# Reading a binder interface through its mutations: endonuclease VII domain-containing protein

The target is the endonuclease VII domain-containing protein from Streptomyces. The structures and binding outcomes described here all come from computer prediction, not from laboratory measurement.

Target sequence: MSETSLLKACSACRETKPISDFYMQSTNPDSRVYGRPQGRCKRCVGKQTGAYQRANQQRTAERRRSWWLKTQFDITVEDYDRMLAEQGGVCAICSGPPEGSRWKQFHVDHCHTTGRVRGLLCGRCNRGMGYLCDDSEIALRAAQYLSGEDEA

Starting binder sequence: NREKREALNRFLRYVRDNGDAADPETLLALVSRTIEFSDADVAELMRLAEEDPYGLAAFVHDKAQAQMQ

Modelled complex:
Amino acid sequence: MSETSLLKACSACRETKPISDFYMQSTNPDSRVYGRPQGRCKRCVGKQTGAYQRANQQRTAERRRSWWLKTQFDITVEDYDRMLAEQGGVCAICSGPPEGSRWKQFHVDHCHTTGRVRGLLCGRCNRGMGYLCDDSEIALRAAQYLSGEDEA
Amino acid sequence: NREKREALNRFLRYVRDNGDAADPETLLALVSRTIEFSDADVAELMRLAEEDPYGLAAFVHDKAQAQMQ
């Protein structure tokens, strides 16, 4: 019964709701607005804040990605997308999706000596190359070992 | 300021070379002696290390740049 004794209309959605559905304007007892509820209900405040934050985060993420690719690999987002398309949208080694990456993106693989970008790899293949010391001779011997052709 | 720049460069190189294999504890260790991070900053760094590598690199870069002025 008492939960509906104080009601207020939300200025955004126009629904009449209990005062408990509104944030207070201030928690400071010395504030001139202390004890006053906000005009928008908690739900409408959350919708507006969430939508704004998501748009801002996406725009910022695009700038950060461009910055990272340019500064670390001297490539553009367009270069990345072109390499991915040339690889058929899959890992250059295993032809799989970006498995084994918590970031769910293909890693930009590059030669540590020359800096040249070699291609885009899933997390497993990227780590696998590192475990084989990024050494083609070691990788070749590993392949021969698995097939049973080594030291015939 | 030279020490901060060197620490930042080692950090960025580590992220570049290791991708998601970059261990968050190692990432923090590379920069924590040289670049000042609050408790909130460390929490944000750990979150970005799991969720957003581009955001991680930018966060540490911006934090270091602010302290070199």

## Trial 1: N18E + P53Q

Made on the starting design, N18E + P53Q brings a large predicted gain, and both mutations pass into the current lead. At the start of helix 4, the binder's P53 rests against the target's W103. Q53 keeps that contact and adds a hydrogen bond to Q105, which proline's side chain could not form. In helix 1, residue 18 is peripheral both before and after, moving from a faint touch on N126 to one on H107. The gain comes despite lost contacts to R102, including the salt bridge from the binder's E50. The new hydrogen bond may help, but the pair is not separated.

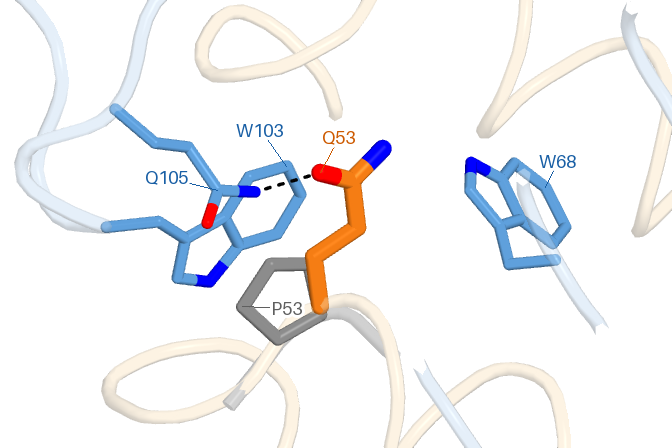
P53Q beside the target's W68, W103 and Q105, with the old side chain in gray, the new one in orange and the target in blue. Each close-up shows one of several predicted models, with close polar atoms joined by dashes; the discussion ignores those that don't recur across predictions.

## Trial 2: L48I + Q53N + H61R

With L48I + Q53N + H61R, the modelled interface deteriorates sharply, so the current lead stays as it was. In the lead, L48 in helix 3 lightly meets the target's W103, Q53 covers W103 and bonds to Q105, and H61 in helix 4 lies against W67. The triple mutant has no reliably predicted placement on the target, so its new contacts cannot be read. Asparagine is shorter than glutamine and may not reach as well, but any of the three changes could be responsible.

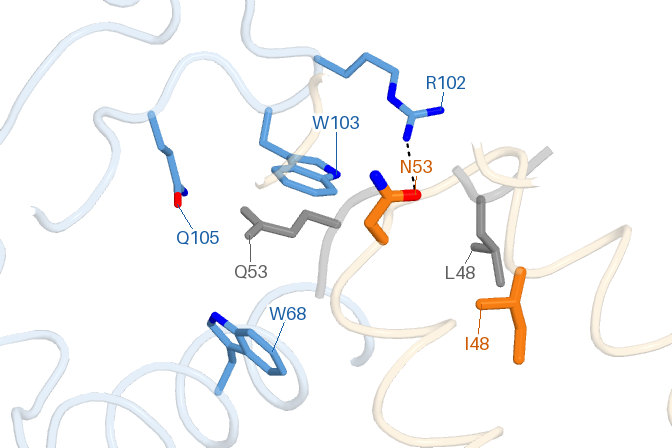
Q53N and L48I near the target's W68, R102, W103 and Q105.

## Trial 3: R33F + S38T

R33F + S38T gives a predicted gain, and both mutations join the current lead. These are loop positions at the edge of the interface. Before the change, R33 grazes the target's N28 and S38 leans on Q25. Afterwards, neither F33 nor T38 holds a steady contact with the target. The contacts therefore do not explain the improvement.

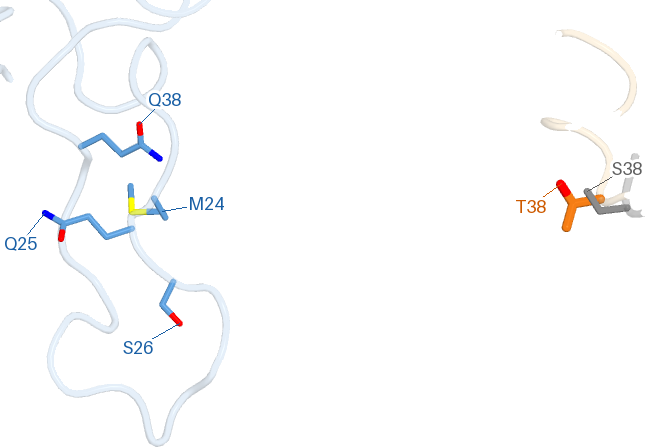
S38T in its loop, with the target's M24, Q25, S26 and Q38.

## Trial 4: R16K + D20E + A57K

R16K + D20E + A57K produces a large predicted loss, and the current lead is kept. In the lead, R16 in helix 1 lies along the target's W68, Q72 and F73. D20, in the loop that follows, forms a salt bridge with R127 and hydrogen bonds to R102 and H107. A57 in helix 4 fits against W67 and W68. The mutant's pose is too uncertain to interpret. A long, charged lysine in place of a small alanine between tryptophans is a plausible problem, though the trial cannot single it out.

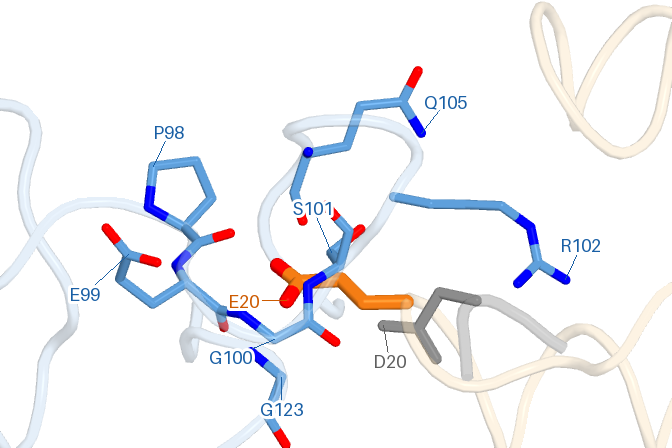
D20E laid onto the earlier pose, near the target's P98, E99, G100, S101, R102, Q105 and G123.

## Trial 5: L48Y + Q53I

For L48Y + Q53I, the predicted loss is again large, and the current lead does not change. Y48 gains a real contact, lying against the target's R64 and hydrogen bonding to it. I53 still meets W103 but gives up W68 and the hydrogen bond to Q105, as expected of a purely hydrocarbon side chain. Y54 picks up a bond to Q105, and D20 one to S101. Elsewhere, V15 leaves W103, G19's backbone loses its hydrogen bond to R102, and D20 leaves H107. The new polar contacts evidently do not make up for the losses.

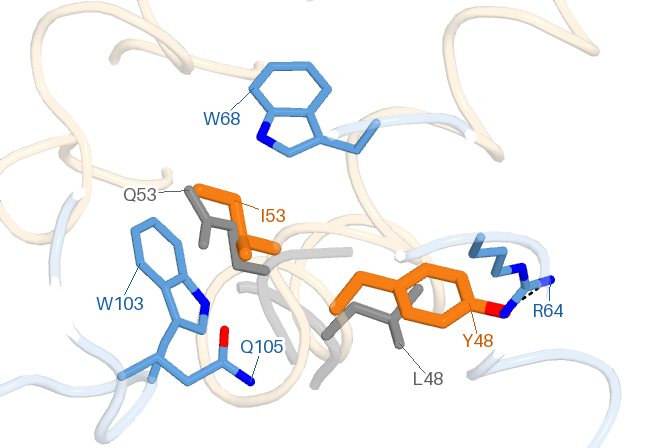
Q53I and L48Y around the target's R64, W68, W103 and Q105.

## Trial 6: L27M + D52E

The modelled interface deteriorates greatly with L27M + D52E, and neither mutation is kept. In the lead, D52, in the loop before helix 4, only brushes the target's W103. E52 reaches A61 and forms a salt bridge with R64, a natural pairing of opposite charges. M27 in helix 2 has no steady contact, where L27 had a slight one with R102. Meanwhile V15 and D20 both lose W103, and G19's backbone bond to R102 disappears. One inference is that an added salt bridge at the edge cannot pay for a disturbed center.

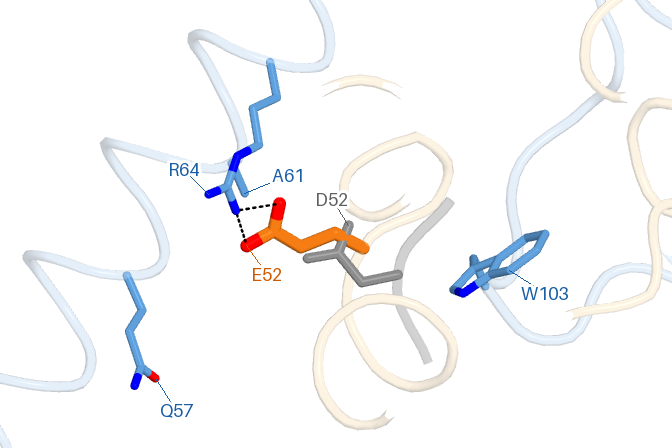
D52E with the target's Q57, A61, R64 and W103.

## Trial 7: L12G + L48F

L12G + L48F leads to a large predicted loss, leaving the current lead in place. L12 sits in helix 1 and covers part of the target's W68, while L48 in helix 3 makes light contact with W103. No dependable pose emerges for the double mutant. Glycine has no side chain to offer W68 and tends to loosen helices, which may contribute. The larger F48 is an equally open suspect.

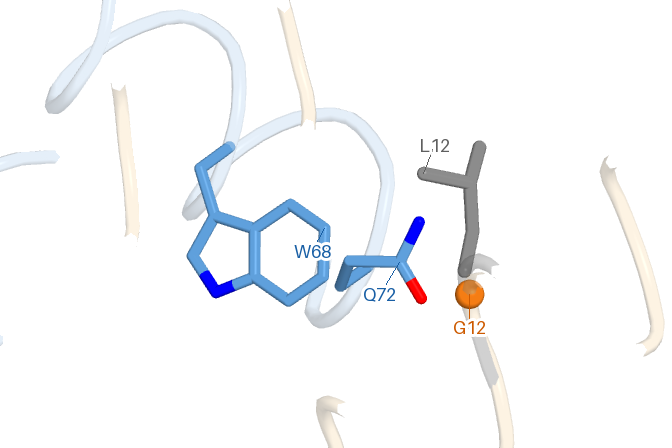
L12G laid onto the earlier pose, beside the target's W68 and Q72.

## Trial 8: V15L + E51M

V15L + E51M gives a predicted loss, less severe than the previous one, and the current lead stands. L15 meets the same target tryptophans as V15, W68 and W103, and M51 in helix 3 touches W103 as lightly as E51 did. The recorded difference lies elsewhere: D20's backbone loses its hydrogen bond to R102. Perhaps leucine's different shape nudges helix 1, but the contacts do not establish this.

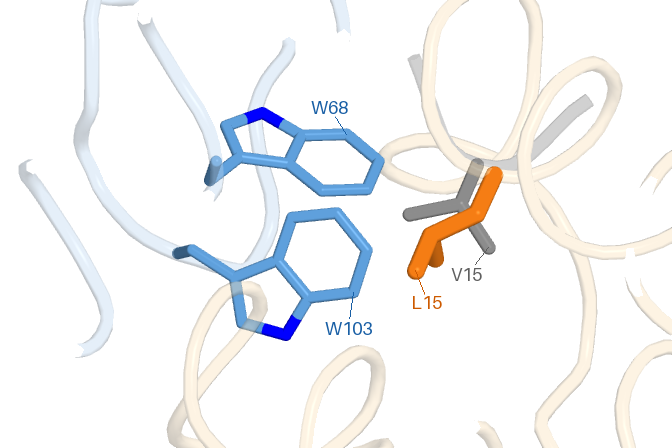
V15L against the target's W68 and W103.

## Trial 9: A21D + G55A

A21D + G55A results in a large predicted loss, and the current lead carries on without it. Residue 21 lies in the loop after helix 1, next to the target's R127. D21 keeps A21's contact and adds a salt bridge to that arginine. A55 in helix 4 touches R64 as faintly as G55 did. What goes missing is G19's backbone hydrogen bond to R102. Because D20 already pairs with R127 in the lead, a second acid may add little while crowding negative charge into the loop.

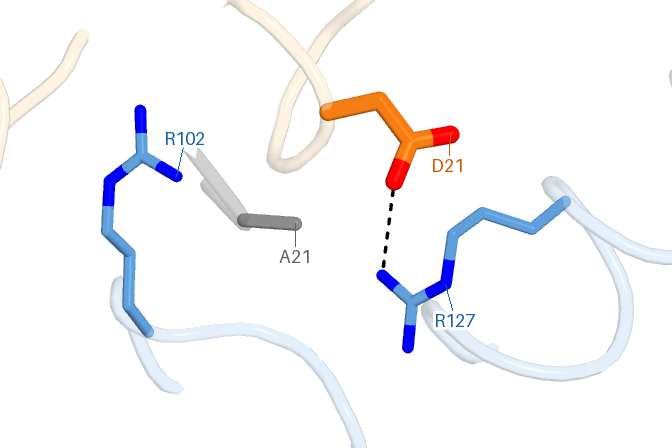
A21D near the target's R102 and R127.

## Trial 10: R16K + G55A

Under R16K + G55A, the modelled interface becomes much worse, so the current lead is retained. K16 looks good locally: it still lies along the target's W68, Q72 and F73, reaches H110, and hydrogen bonds to the backbone of Q72. A55 also settles more firmly against R64. Yet G19's backbone bond to R102 and D20's contact with W103 are both lost. Lysine keeps arginine's charge but not its broad, flat end group, which may suit aromatic neighbors less well.

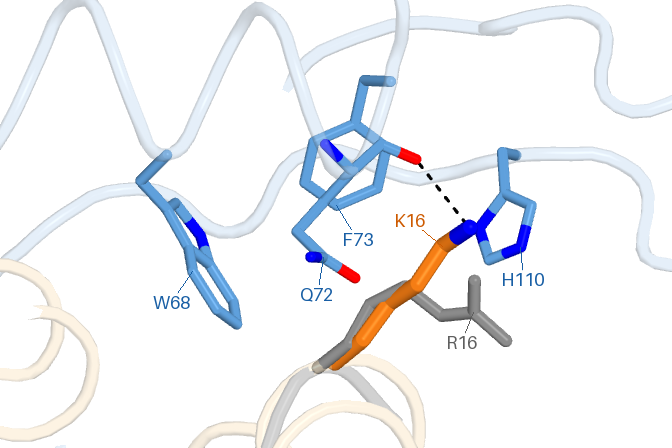
R16K, with the old binder laid onto the new pose, by the target's W68, Q72, F73 and H110.

## Trial 11: V15I + R16F + D20E

V15I + R16F + D20E causes a large predicted loss, and the current lead remains. All three positions face the heart of the site: V15 meets the target's W68 and W103, R16 spans W68, Q72 and F73, and D20 engages R127, R102 and H107. The prediction settles on no trustworthy arrangement. Glutamate keeps the charge of D20 but is longer, so it may fit this close network poorly. With three central changes made together, the cause stays open.

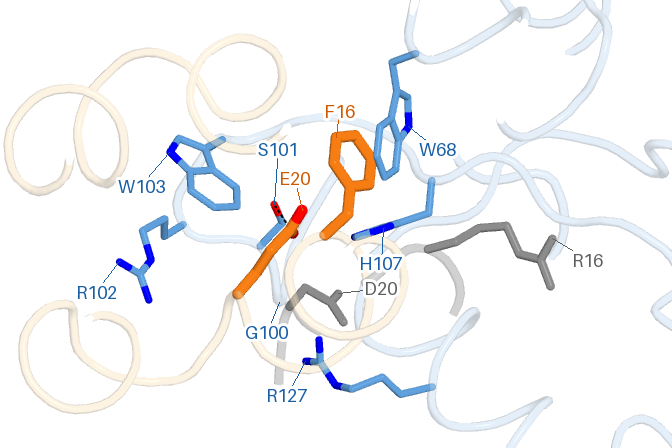
D20E and R16F among the target's W68, G100, S101, R102, W103, H107 and R127.

## Trial 12: A21S + D23P + L28Y

A21S + D23P + L28Y yields a predicted gain, and all three mutations enter the current lead. S21 replaces A21's simple contact with the target's R127 by a hydrogen bond, something alanine's side chain cannot make. P23, in the same loop, and Y28, in helix 2, have no steady contact with the target, just like the residues they replace. The serine bond is a reasonable partial explanation, but the other two mutations could also matter.

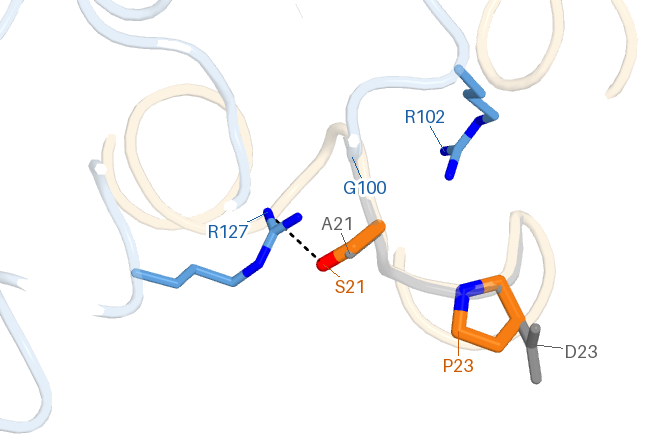
A21S and D23P near the target's G100, R102 and R127.

## Trial 13: P24K + A49I + H61L

P24K + A49I + H61L brings a large predicted loss and leaves the current lead untouched. P24, at helix 2, brushes the target's R102. A49 in helix 3 uses its backbone to hydrogen bond with R102 and W103, and H61 lies against W67. The triple mutant has no pose firm enough to read. Isoleucine is much bulkier than alanine and could disturb the close backbone approach at 49, though the other changes are not excluded.

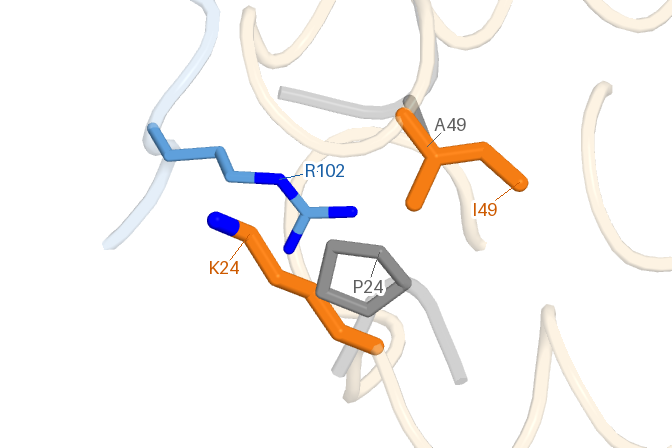
P24K and A49I laid onto the earlier pose, with the target's R102.

## Trial 14: E51I + Q53K

E51I + Q53K gives a predicted loss, and the current lead holds. K53 reproduces Q53's contacts, resting on the target's W68 and W103 and hydrogen bonding to Q105. I51 grazes W103 as E51 did. Only L12's contact with W68 is recorded as lost. That is a thin explanation, so the contacts leave most of this result unaccounted for.

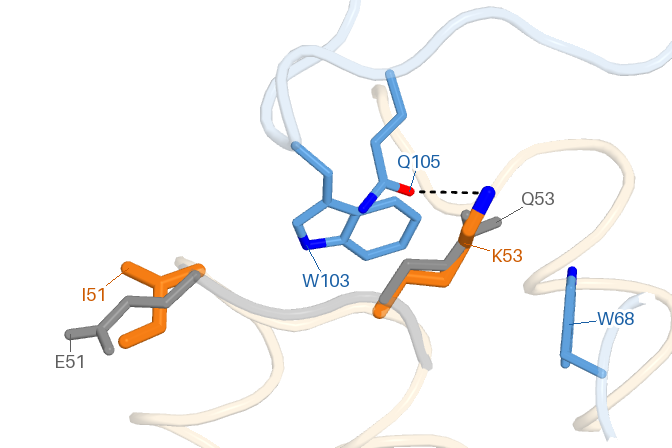
Q53K and E51I near the target's W68, W103 and Q105.

## Trial 15: S21D + Q53M

S21D + Q53M leads to a large predicted loss, and the current lead keeps both original residues. D21 exchanges the serine's hydrogen bond for a salt bridge with the target's R127. M53 still covers W68 and W103 but cannot replace the hydrogen bond to Q105, since its side chain is largely nonpolar. The whole binder also shifts, and the backbone pairing between D20 and R102 is lost.

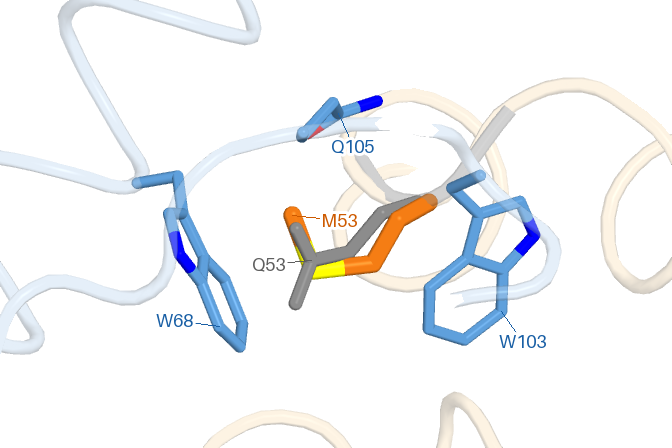
Q53M, with the old binder laid onto the new pose, beside the target's W68, W103 and Q105.

## Trial 16: L48A + E51L + A57D

With L48A + E51L + A57D, the modelled interface deteriorates severely, and the current lead stands. L48 and E51 in helix 3 touch the target's W103 lightly, whereas A57 in helix 4 sits squarely against W67 and W68. The mutant lacks a believable pose. A charged aspartate facing two tryptophans is a likely liability, but it is not tested alone.

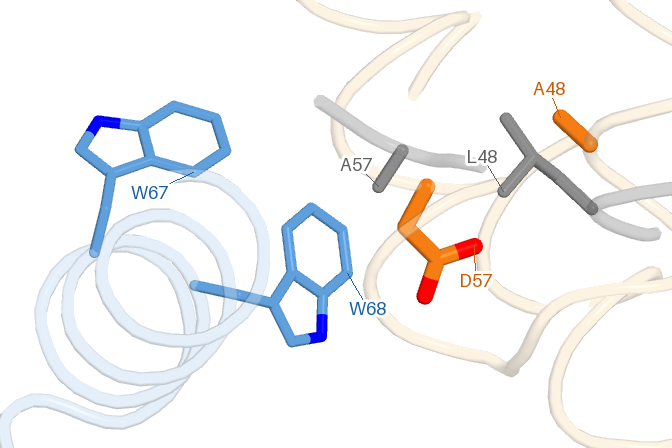
A57D and L48A with the target's W67 and W68.

## The final design

The best design overall is the lead from trial 12, carrying N18E, P53Q, R33F, S38T, A21S, D23P and L28Y. Its predicted gain over the starting design is large.

Final binder sequence: NREKREALNRFLRYVRDEGDSAPPETLYALVSFTIEFTDADVAELMRLAEEDQYGLAAFVHDKAQAQMQ

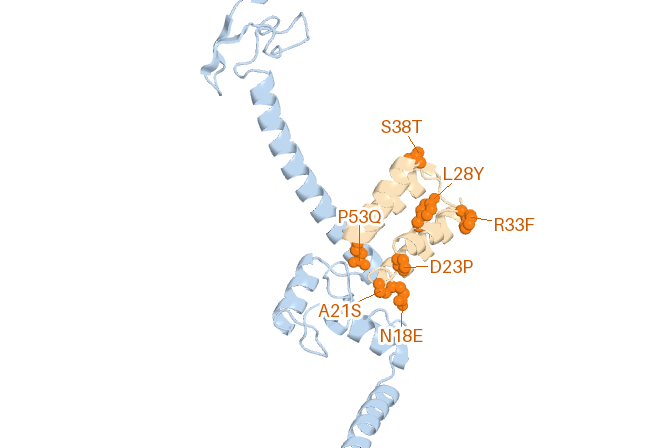
The whole final complex, with the target in pale blue, the binder in pale orange and the changed side chains as orange spheres.

## What this target wants from a binder

The predictions favor a binder that covers the target's tryptophans with compact, mostly nonpolar side chains and meets its arginines with a well-placed loop. L12 and V15 in helix 1 and A57 in helix 4 serve W67, W68 and W103. Every replacement tried there coincides with a loss, including charged residues at 57. R16 adds a long side chain along W68, Q72 and F73, and neither lysine nor phenylalanine replaces it successfully.

In the loop, D20 is best left as aspartate, since both trials with glutamate fail. Position 21 favors a small, neutral serine over aspartate, even though the acid gains a salt bridge. The backbones of G19, D20, A22 and A49 hold R102, so changes that disturb them deserve caution.

At 53, glutamine combines tryptophan contact with a hydrogen bond to Q105. Asparagine, isoleucine, lysine and methionine all appear in losing combinations, lysine despite keeping the same contacts. L48 and H61 also tolerate no tried replacement, while Y54 and A58 make contacts that no trial tests.

Most mutations were tested in groups, so these preferences are predicted tendencies, not isolated effects. The broadest lesson is to avoid buying one new contact at the expense of the central network.